Q: How does a small protein grip a surface where greasy side chains sit among charged ones? The site on this target, a nuclear transport factor 2 family protein, has aromatic rings beside an arginine in a loop, opposite charges on a helix, and valines on a strand. The binder is a 63-residue minibinder with an opening loop and two helices.

The target sequence is: MITKQQSTNTQSLKEKAVSFLQLVASGKVREAYNNYIGPDFCHHNPYFRGDAEALMIAMEENAVKNPNKVLEVKRVIGEHDIVTVYSHIKQTPEELGVAVVHIFRFLNDQIVELWDIGQAIPENSPNENGMF

The starting binder is: VATAPGLHYLNDEDMRDILRNAIRRVEESPDAGSPRGRRDLAALRQNLAEFERRIRAKERRAQ

A model of the two together, with the target as the first chain:
Amino acid sequence: MITKQQSTNTQSLKEKAVSFLQLVASGKVREAYNNYIGPDFCHHNPYFRGDAEALMIAMEENAVKNPNKVLEVKRVIGEHDIVTVYSHIKQTPEELGVAVVHIFRFLNDQIVELWDIGQAIPENSPNENGMF
Amino acid sequence: VATAPGLHYLNDEDMRDILRNAIRRVEESPDAGSPRGRRDLAALRQNLAEFERRIRAKERRAQ
Repeated sequence: MITKQQSTNTQSLKEKAVSFLQLVASGKVREAYNNYIGPDFCHHNPYFRGDAEALMIAMEENAVKNPNKVLEVKRVIGEHDIVTVYSHIKQTPEELGVAVVHIFRFLNDQIVELWDIGQAIPENSPNENGMF
Repeated sequence: VATAPGLHYLNDEDMRDILRNAIRRVEESPDAGSPRGRRDLAALRQNLAEFERRIRAKERRAQ
């Protein structure tokens, strides 16, 4: 029987997804990957190769460039092996930021697939309800 | 008012820099000359050109 050191049965999948994002946002990208990323991980960001390493390096470079990112989790929705997290992300505290949806697929309590879709928050919008 | 899409939703200049590094990593890999490597480099270079265009357009508006 083989278990990962950081894999535990006490965290829910929702808690794991949020913890992953919080670690990445705080610049602890390798820790996030070590704790949560499973074998044969793939992602669907269209700008990079789809493997774990390509995305991890991009995340690390982002963390170096933007050491004061702000992450505010707005909604967390889970069903079976899928968790969706809707967040407000700012690369600096002063910017308007982006609305981002992260979709995680889990296998054996590890992240094995990731989608991310974001939309920049416009300075002016006729929609009085905002994006959150 | 273009922003970089993706998990890291970066400004255009950050995306340009990260894509340059991603391209360098593939160019230096053992499979750079393979059909997959050549296809991936072409795609990454097209992505880089998109962000370079966004940056130039932004600079023209600021002038």

A: In general, it has to cover nonpolar surface while finding partners for the polar groups it takes out of water. All structures and outcomes here come from computational predictions assessed at the interface, not from measurements. Each variant is made from, and compared with, the best design so far, the incumbent.

Q: Is the Y9E variant better, worse, or the same as the starting binder?

A: The same, by prediction, so Y9 stays. This loop tyrosine lies against the target's V98, V100, I117 and G118, and hydrogen-bonds to the G118 backbone. Glutamate gives that up but keeps a backbone hydrogen bond to target Q91 and pairs with target K69, while binder H8 gains a hydrogen bond to target N45. The polar gains may offset the lost packing.

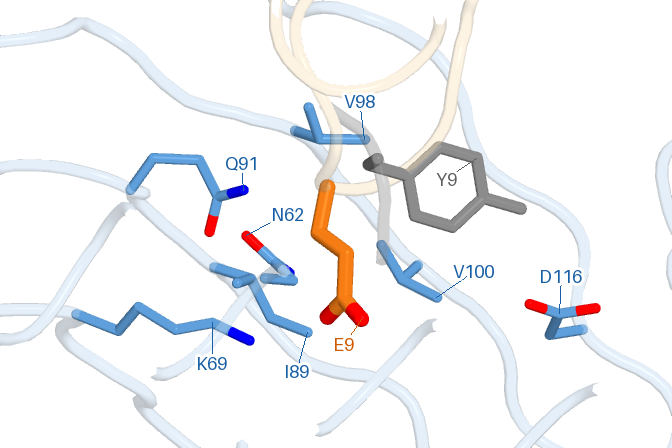
Y9E near target K69, Q91, V98 and V100, with the old side chain gray, the new one orange and target residues blue. Here and below, any dashes link polar atoms that lie close in one sampled model; the description keeps to bonds found in a majority of the models.

Q: Would L7P be considered an affinity-maturing change?

A: Yes, it matures predicted affinity and gives a new incumbent. In the opening loop, leucine touches target L55 and M59 and makes a backbone hydrogen bond to target D116. Proline rests on target Y47 instead, the binder shifts, and its D31 loses a salt bridge to target R49. Proline restricts the backbone, which may favor a useful loop shape.

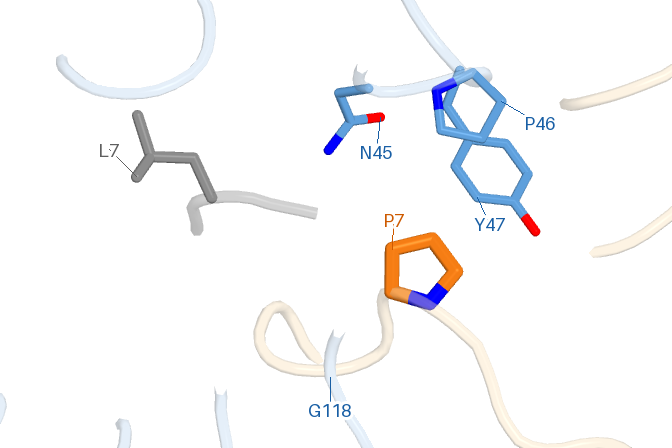
L7P near target N45, P46 and Y47, with the old binder laid onto the new pose.

Q: Tell me if R25D compromises binding.

A: Yes, predicted binding is badly compromised, and no reliable pose emerges. In the incumbent, R25 on the first helix lies against target I57 and forms a salt bridge with target E61. Aspartate is much shorter and negative, so it probably trades attraction for repulsion.

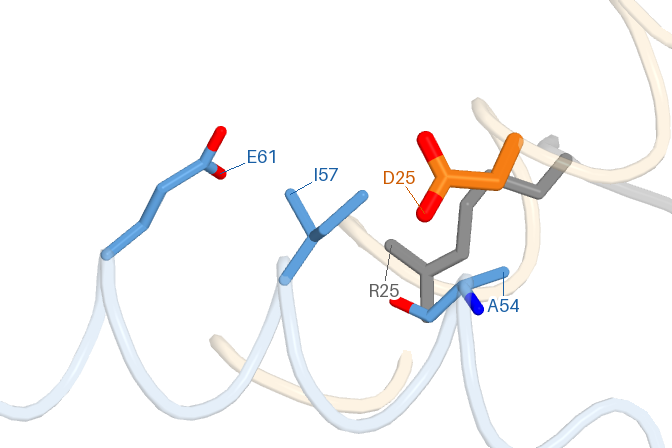
R25D beside target A54, I57 and E61.

Q: Is the P7I variant an improvement over the incumbent?

A: No, it's a predicted step backward. Isoleucine gives up proline's contact with target Y47 and only grazes target N45, M59, H102 and D116, although binder D31 regains its salt bridge. With both leucine and isoleucine trailing proline, loop shape seems to count for more here than greasy bulk.

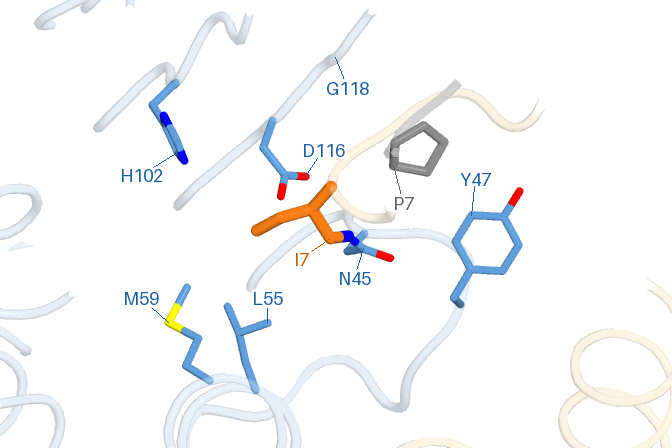
P7I among target N45, Y47, M59, H102 and D116.

Q: How's binding affected by P7L, Y9F, D14E and D40A together?

A: Very negatively, in a prediction that cannot place the binder with confidence. The loop loses its proline at position 7 and the hydroxyl of Y9, which in the incumbent hydrogen-bonds to target D116. First-helix D14, which meets target K65 and N66, grows longer, and second-helix D40 loses the charge that pairs with target R49. No single change can take the blame.

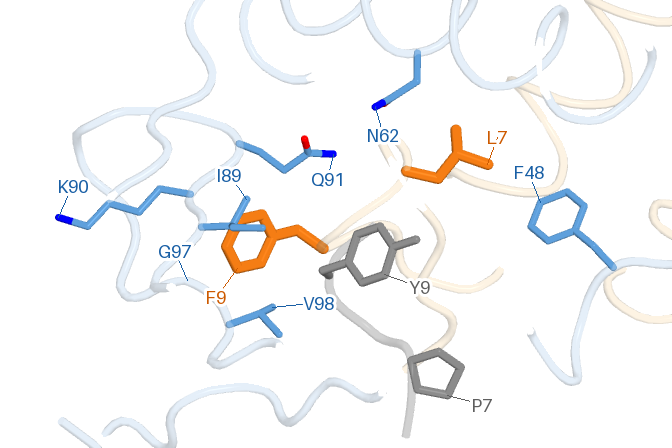
Y9F and P7L, shown with target F48, N62, Q91 and V98.

Q: Does R36F leave the binder better, worse, or the same?

A: Far worse, as computed, with no dependable pose. R36, on the second helix, only brushes target R49, and removing a positive charge near another might seem harmless. The contacts don't explain this result.

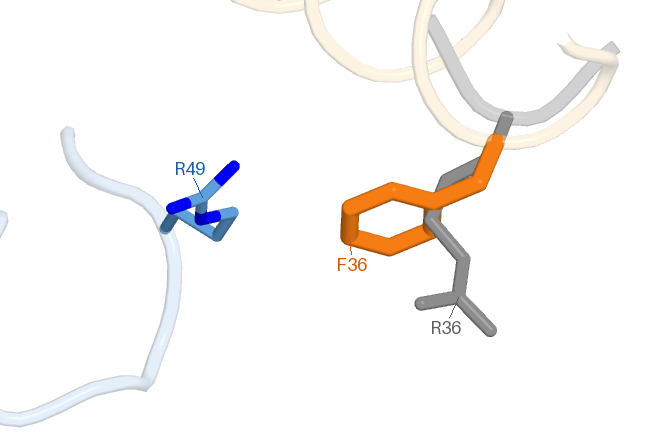
R36F beside target R49.

Q: Would D40L count as affinity-maturing?

A: No, it sharply erodes predicted affinity and leaves the binder's placement uncertain. Binder D40 both lies against target R49 and forms a salt bridge with it. Leucine has a similar branched shape but no charge, which suggests that the carboxylate is what suits this spot.

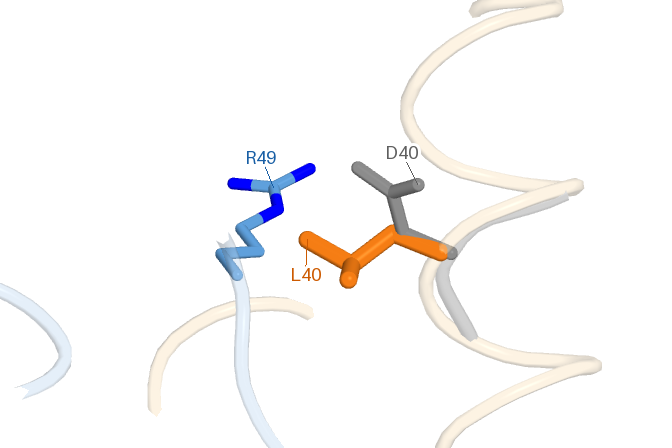
D40L beside target R49, with the variant laid onto the earlier design's pose.

Q: Tell me whether P5N compromises binding.

A: No, modelled binding is intact, though no better, so the incumbent stands. Binder P5, in the loop, has no consistent target contact. Asparagine brings a backbone hydrogen bond to target N45, the pose shifts, and binder D31 pairs with target R49 again. Added contacts evidently need not add up to a gain.

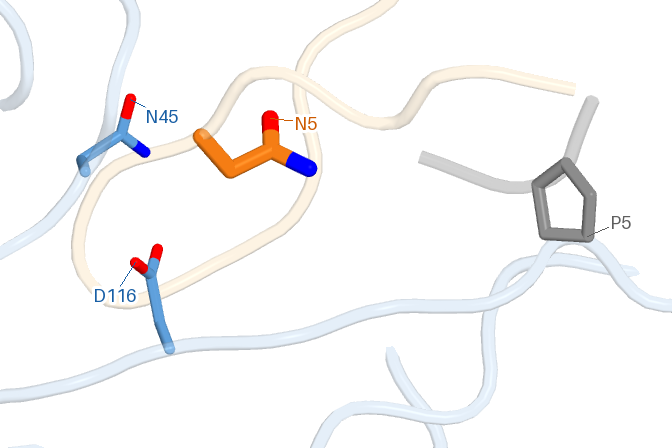
P5N near target N45 and D116, with the old binder laid onto the new pose.

Q: Does I18V improve on the incumbent?

A: No, it's a step backward in the prediction. From the first helix, I18 spans the target's F48, A58, E61 and N62. Valine, a carbon smaller, reaches only F48 and A58, so it probably underfills the space. The loop rearranges too: binder P7 leaves target Y47 for L55 and M59, and binder H8 meets target V24.

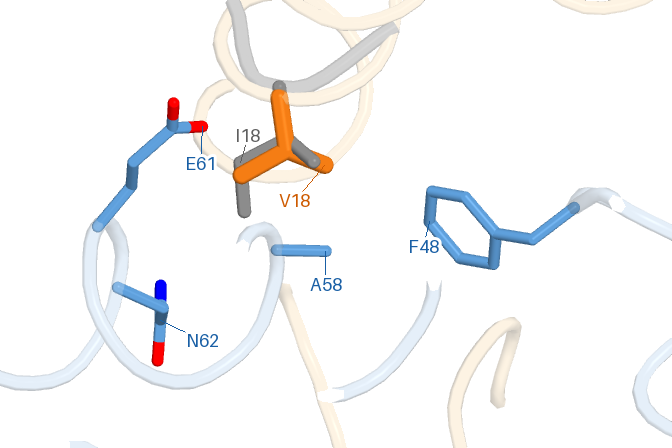
I18V among target F48, A58, E61 and N62.

Q: How's binding affected by L10M?

A: Positively, as modelled, and M10 joins P7 in the incumbent. Leucine at this loop position touches target N62, while methionine reaches target A58 as well, plausibly because it is longer and more flexible. The pose shifts and binder P7 comes off target Y47, so that particular contact appears dispensable.

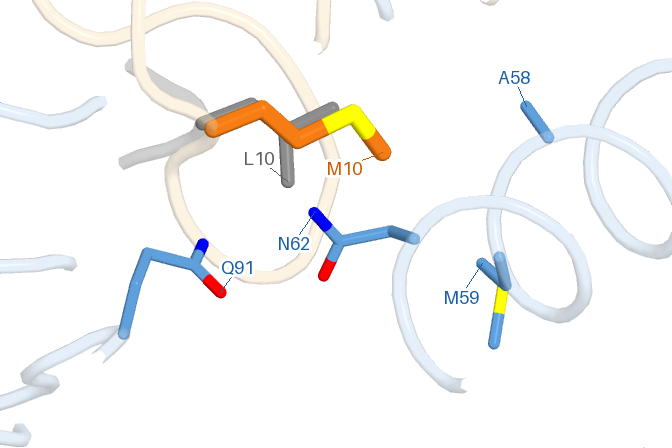
L10M near target A58, M59, N62 and Q91.

Q: Is Y9L better, worse, or the same as this incumbent?

A: About the same in predicted binding, and it isn't kept. Leucine preserves the backbone hydrogen bond to target Q91 and, in a shifted pose, touches target V100 in place of V98. Glutamate preserves that bond too, so the side chain at binder position 9 seems fairly free to vary.

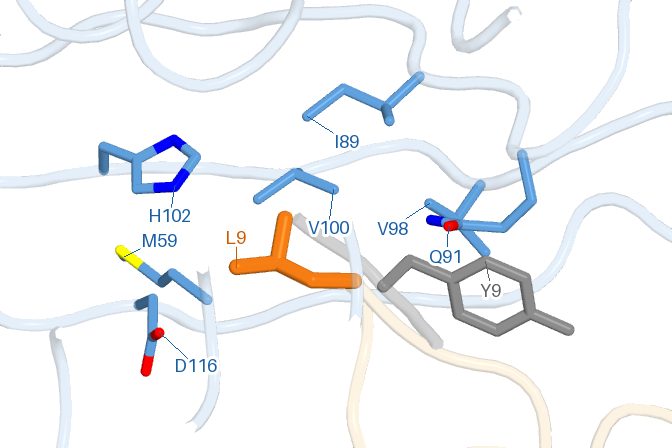
Y9L near target Q91, V98 and V100.

Q: Would V1R, R36E, D40N and N47L together mature affinity?

A: No, expected affinity erodes steeply, and no trustworthy pose remains. In the incumbent, V1 at the chain's tip touches target Q119, R36 and D40 sit by target R49, and second-helix N47 lies on target Y47 and hydrogen-bonds to its backbone. Asparagine cannot replace D40's charge, nor can leucine's side chain hydrogen-bond. Either loss could matter, but the effects can't be separated.

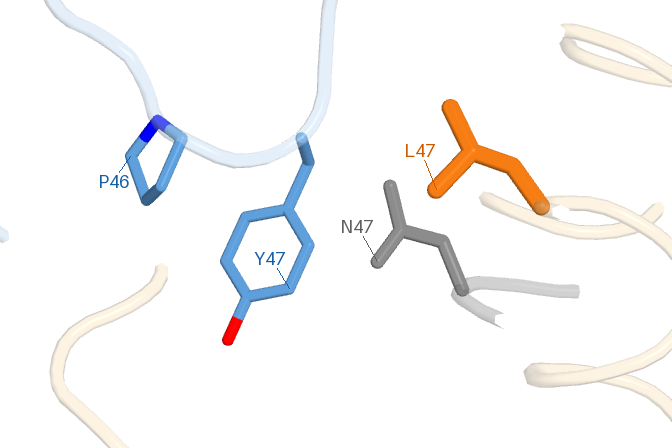
N47L beside target P46 and Y47.

Q: Tell me if combining A4G, I18F, F51M and R54V compromises binding.

A: Yes, severely, with no convincing bound arrangement predicted. Binder A4 in the loop and R54 on the second helix have no lasting target contacts, but I18 fits between target F48 and the target's helix, and second-helix F51 rests on target Y47. Crowding at position 18 or losing the ring at 51 are plausible causes, neither isolated here.

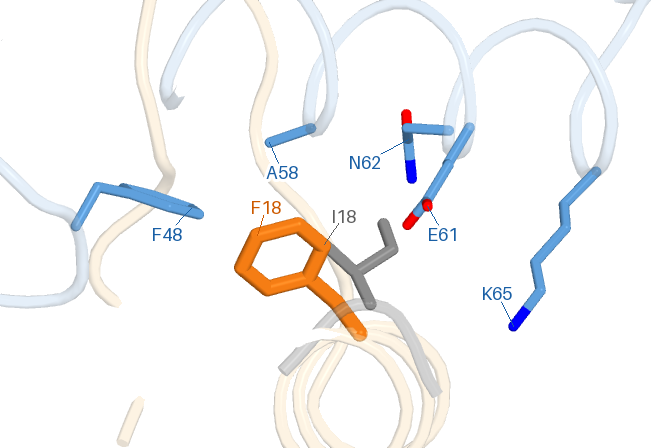
I18F among target F48, A58, E61 and N62.

Q: Is M15W an improvement over the incumbent?

A: No, it's a long step backward, and the predicted pose is unreliable. M15, on the first helix, lies against the target's Y47 and F48. A flexible methionine can mold itself to those rings, whereas a large, rigid indole may not fit.

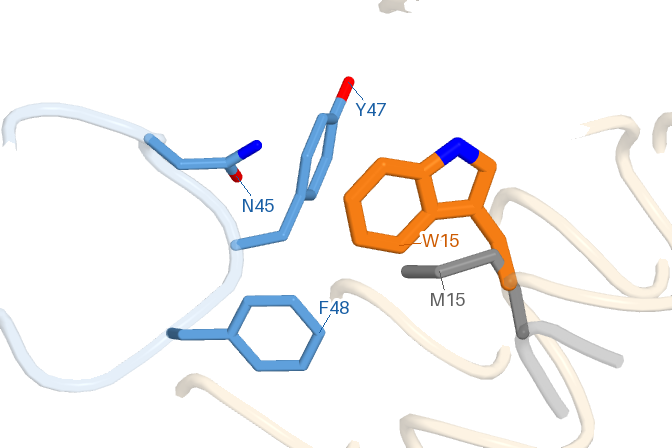
M15W beside target N45, Y47 and F48.

Q: How's binding affected by Y9F, I18M, N21V and F51V?

A: Very negatively, by prediction. F9 touches target V98, V100 and G118, and M18 trades target E61 for M59. First-helix V21 touches target A58 and E61 but lacks asparagine's hydrogen bond to E61, while V51 loses hold of target Y47. As the pose shifts, binder R24 replaces R25 in pairing with E61, binder A22 meets target F48, and binder D14 leaves target K65. The new contacts apparently don't repay the losses, though no one change can be singled out.

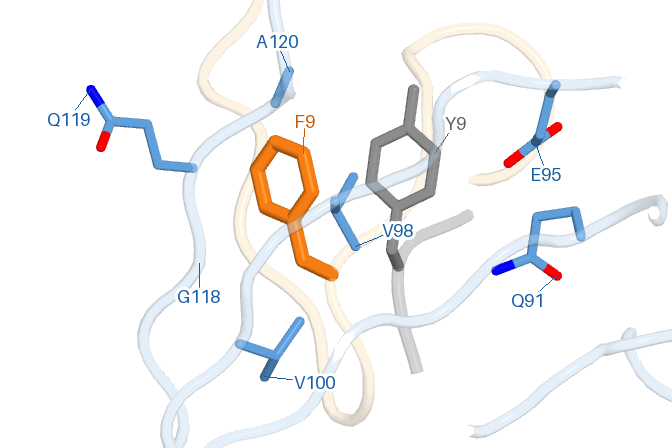
Y9F near target Q91, V98, V100 and G118.

Q: Is the D31N variant better, worse, or the same?

A: Far worse, as modelled. In this incumbent, D31, in the loop between the helices, forms a salt bridge with target R49. Asparagine is nearly the same size but neutral, and holds no stable contact; binder V26 also loses its packing on R49. The charge may position that arginine against the binder.

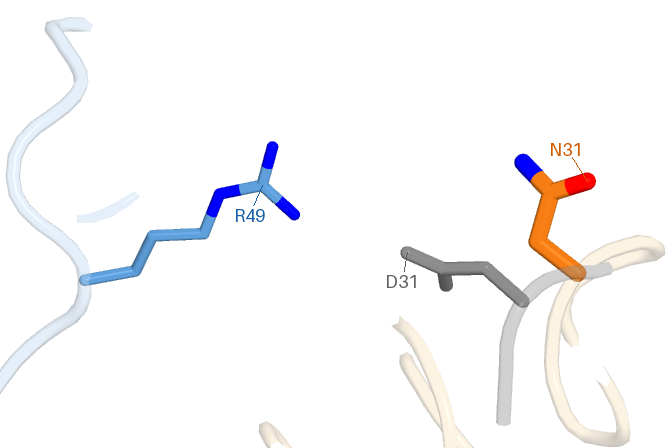
D31N beside target R49.

Q: Would D31L be an affinity-maturing change?

A: No, it greatly erodes computed affinity. Leucine finds no lasting partner, the pose moves, and binder V26 again parts from target R49. Since neither a polar nor a greasy neutral residue substitutes, this incumbent seems to need the charge, even though the earlier L7P variant gains without that bridge.

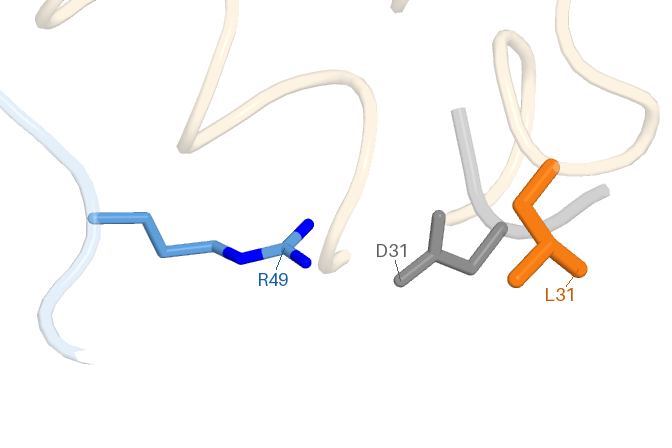
D31L beside target R49.

Q: Tell me if D40W compromises binding.

A: Yes, predicted binding is compromised. Tryptophan still lies against target R49, but the salt bridge goes, as does binder V26's contact with that arginine. Aromatic rings can interact favorably with cations, which might explain why the setback is milder than that of D40L on the earlier incumbent.

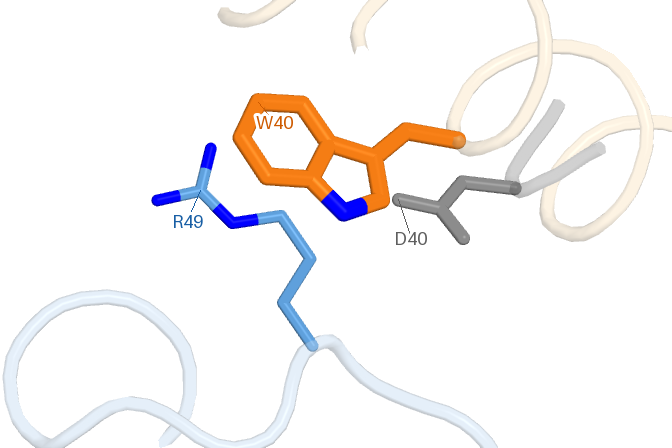
D40W beside target R49.

Q: Is the variant with V1Q, A2G, P5N and L44Y an improvement over the incumbent?

A: Yes, a predicted improvement, and all four changes are kept. On the second helix, L44 only skims target Y47 and F48, whereas tyrosine packs against F48 and hydrogen-bonds to the backbone of target R49. The loop's Q1, G2 and N5 make no consistent contacts. Binder position 1 lets go of target Q119, and binder N47 loses its hydrogen bond to target Y47. Y44 offers a plausible explanation, but no variant tests it alone.

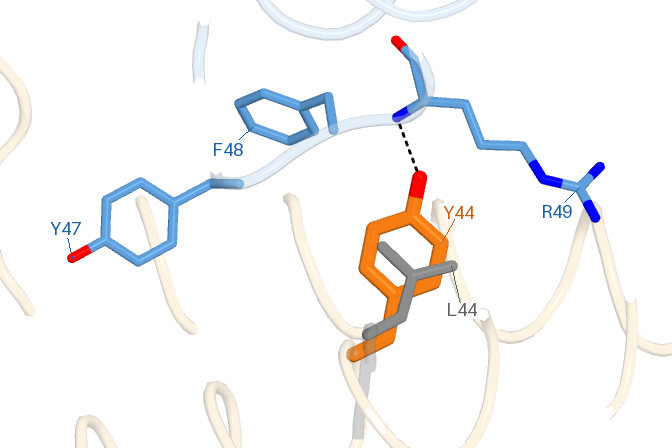
L44Y beside target Y47, F48 and R49.

Q: Which design is best overall?

A: That one, which carries V1Q, A2G, P5N, L7P, L10M and L44Y. It has a confidently modelled interface and is predicted to bind far better than the start.

Its sequence is: QGTANGPHYMNDEDMRDILRNAIRRVEESPDAGSPRGRRDLAAYRQNLAEFERRIRAKERRAQ

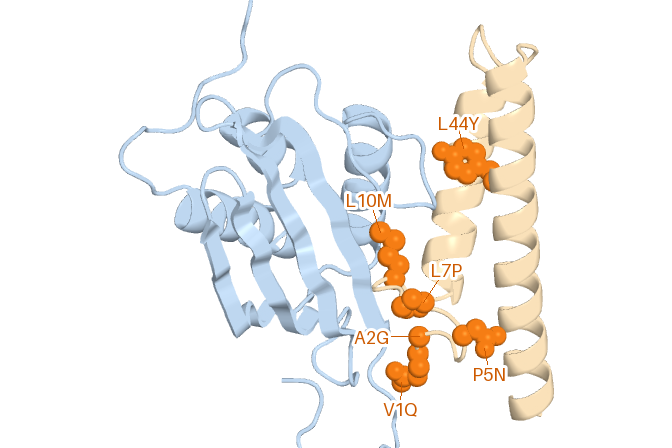
The whole final complex, with the target pale blue, the binder pale orange and side chains that differ from the start as orange spheres.

Q: What does this target want from a binder?

A: The predictions favor acidic side chains at binder positions 31 and 40 around target R49, with V26 packed alongside. They favor covering the target's Y47 and F48 with a flexible M15, an I18 that also reaches the target's helix, and, on less direct evidence, aromatic Y44 and F51. Along that helix they favor complementary polar partners: binder N21 and R25 for target E61, and binder D14 and D17 for target N66 and K65. In the binder's opening loop, proline at 7 and methionine at 10 do best, while positions 5 and 9 tolerate some variety.

They disfavor neutralizing the binder's D31 or D40, reversing the charge of R25, shrinking I18, putting tryptophan at 15 and, for reasons the contacts leave open, putting phenylalanine at 36.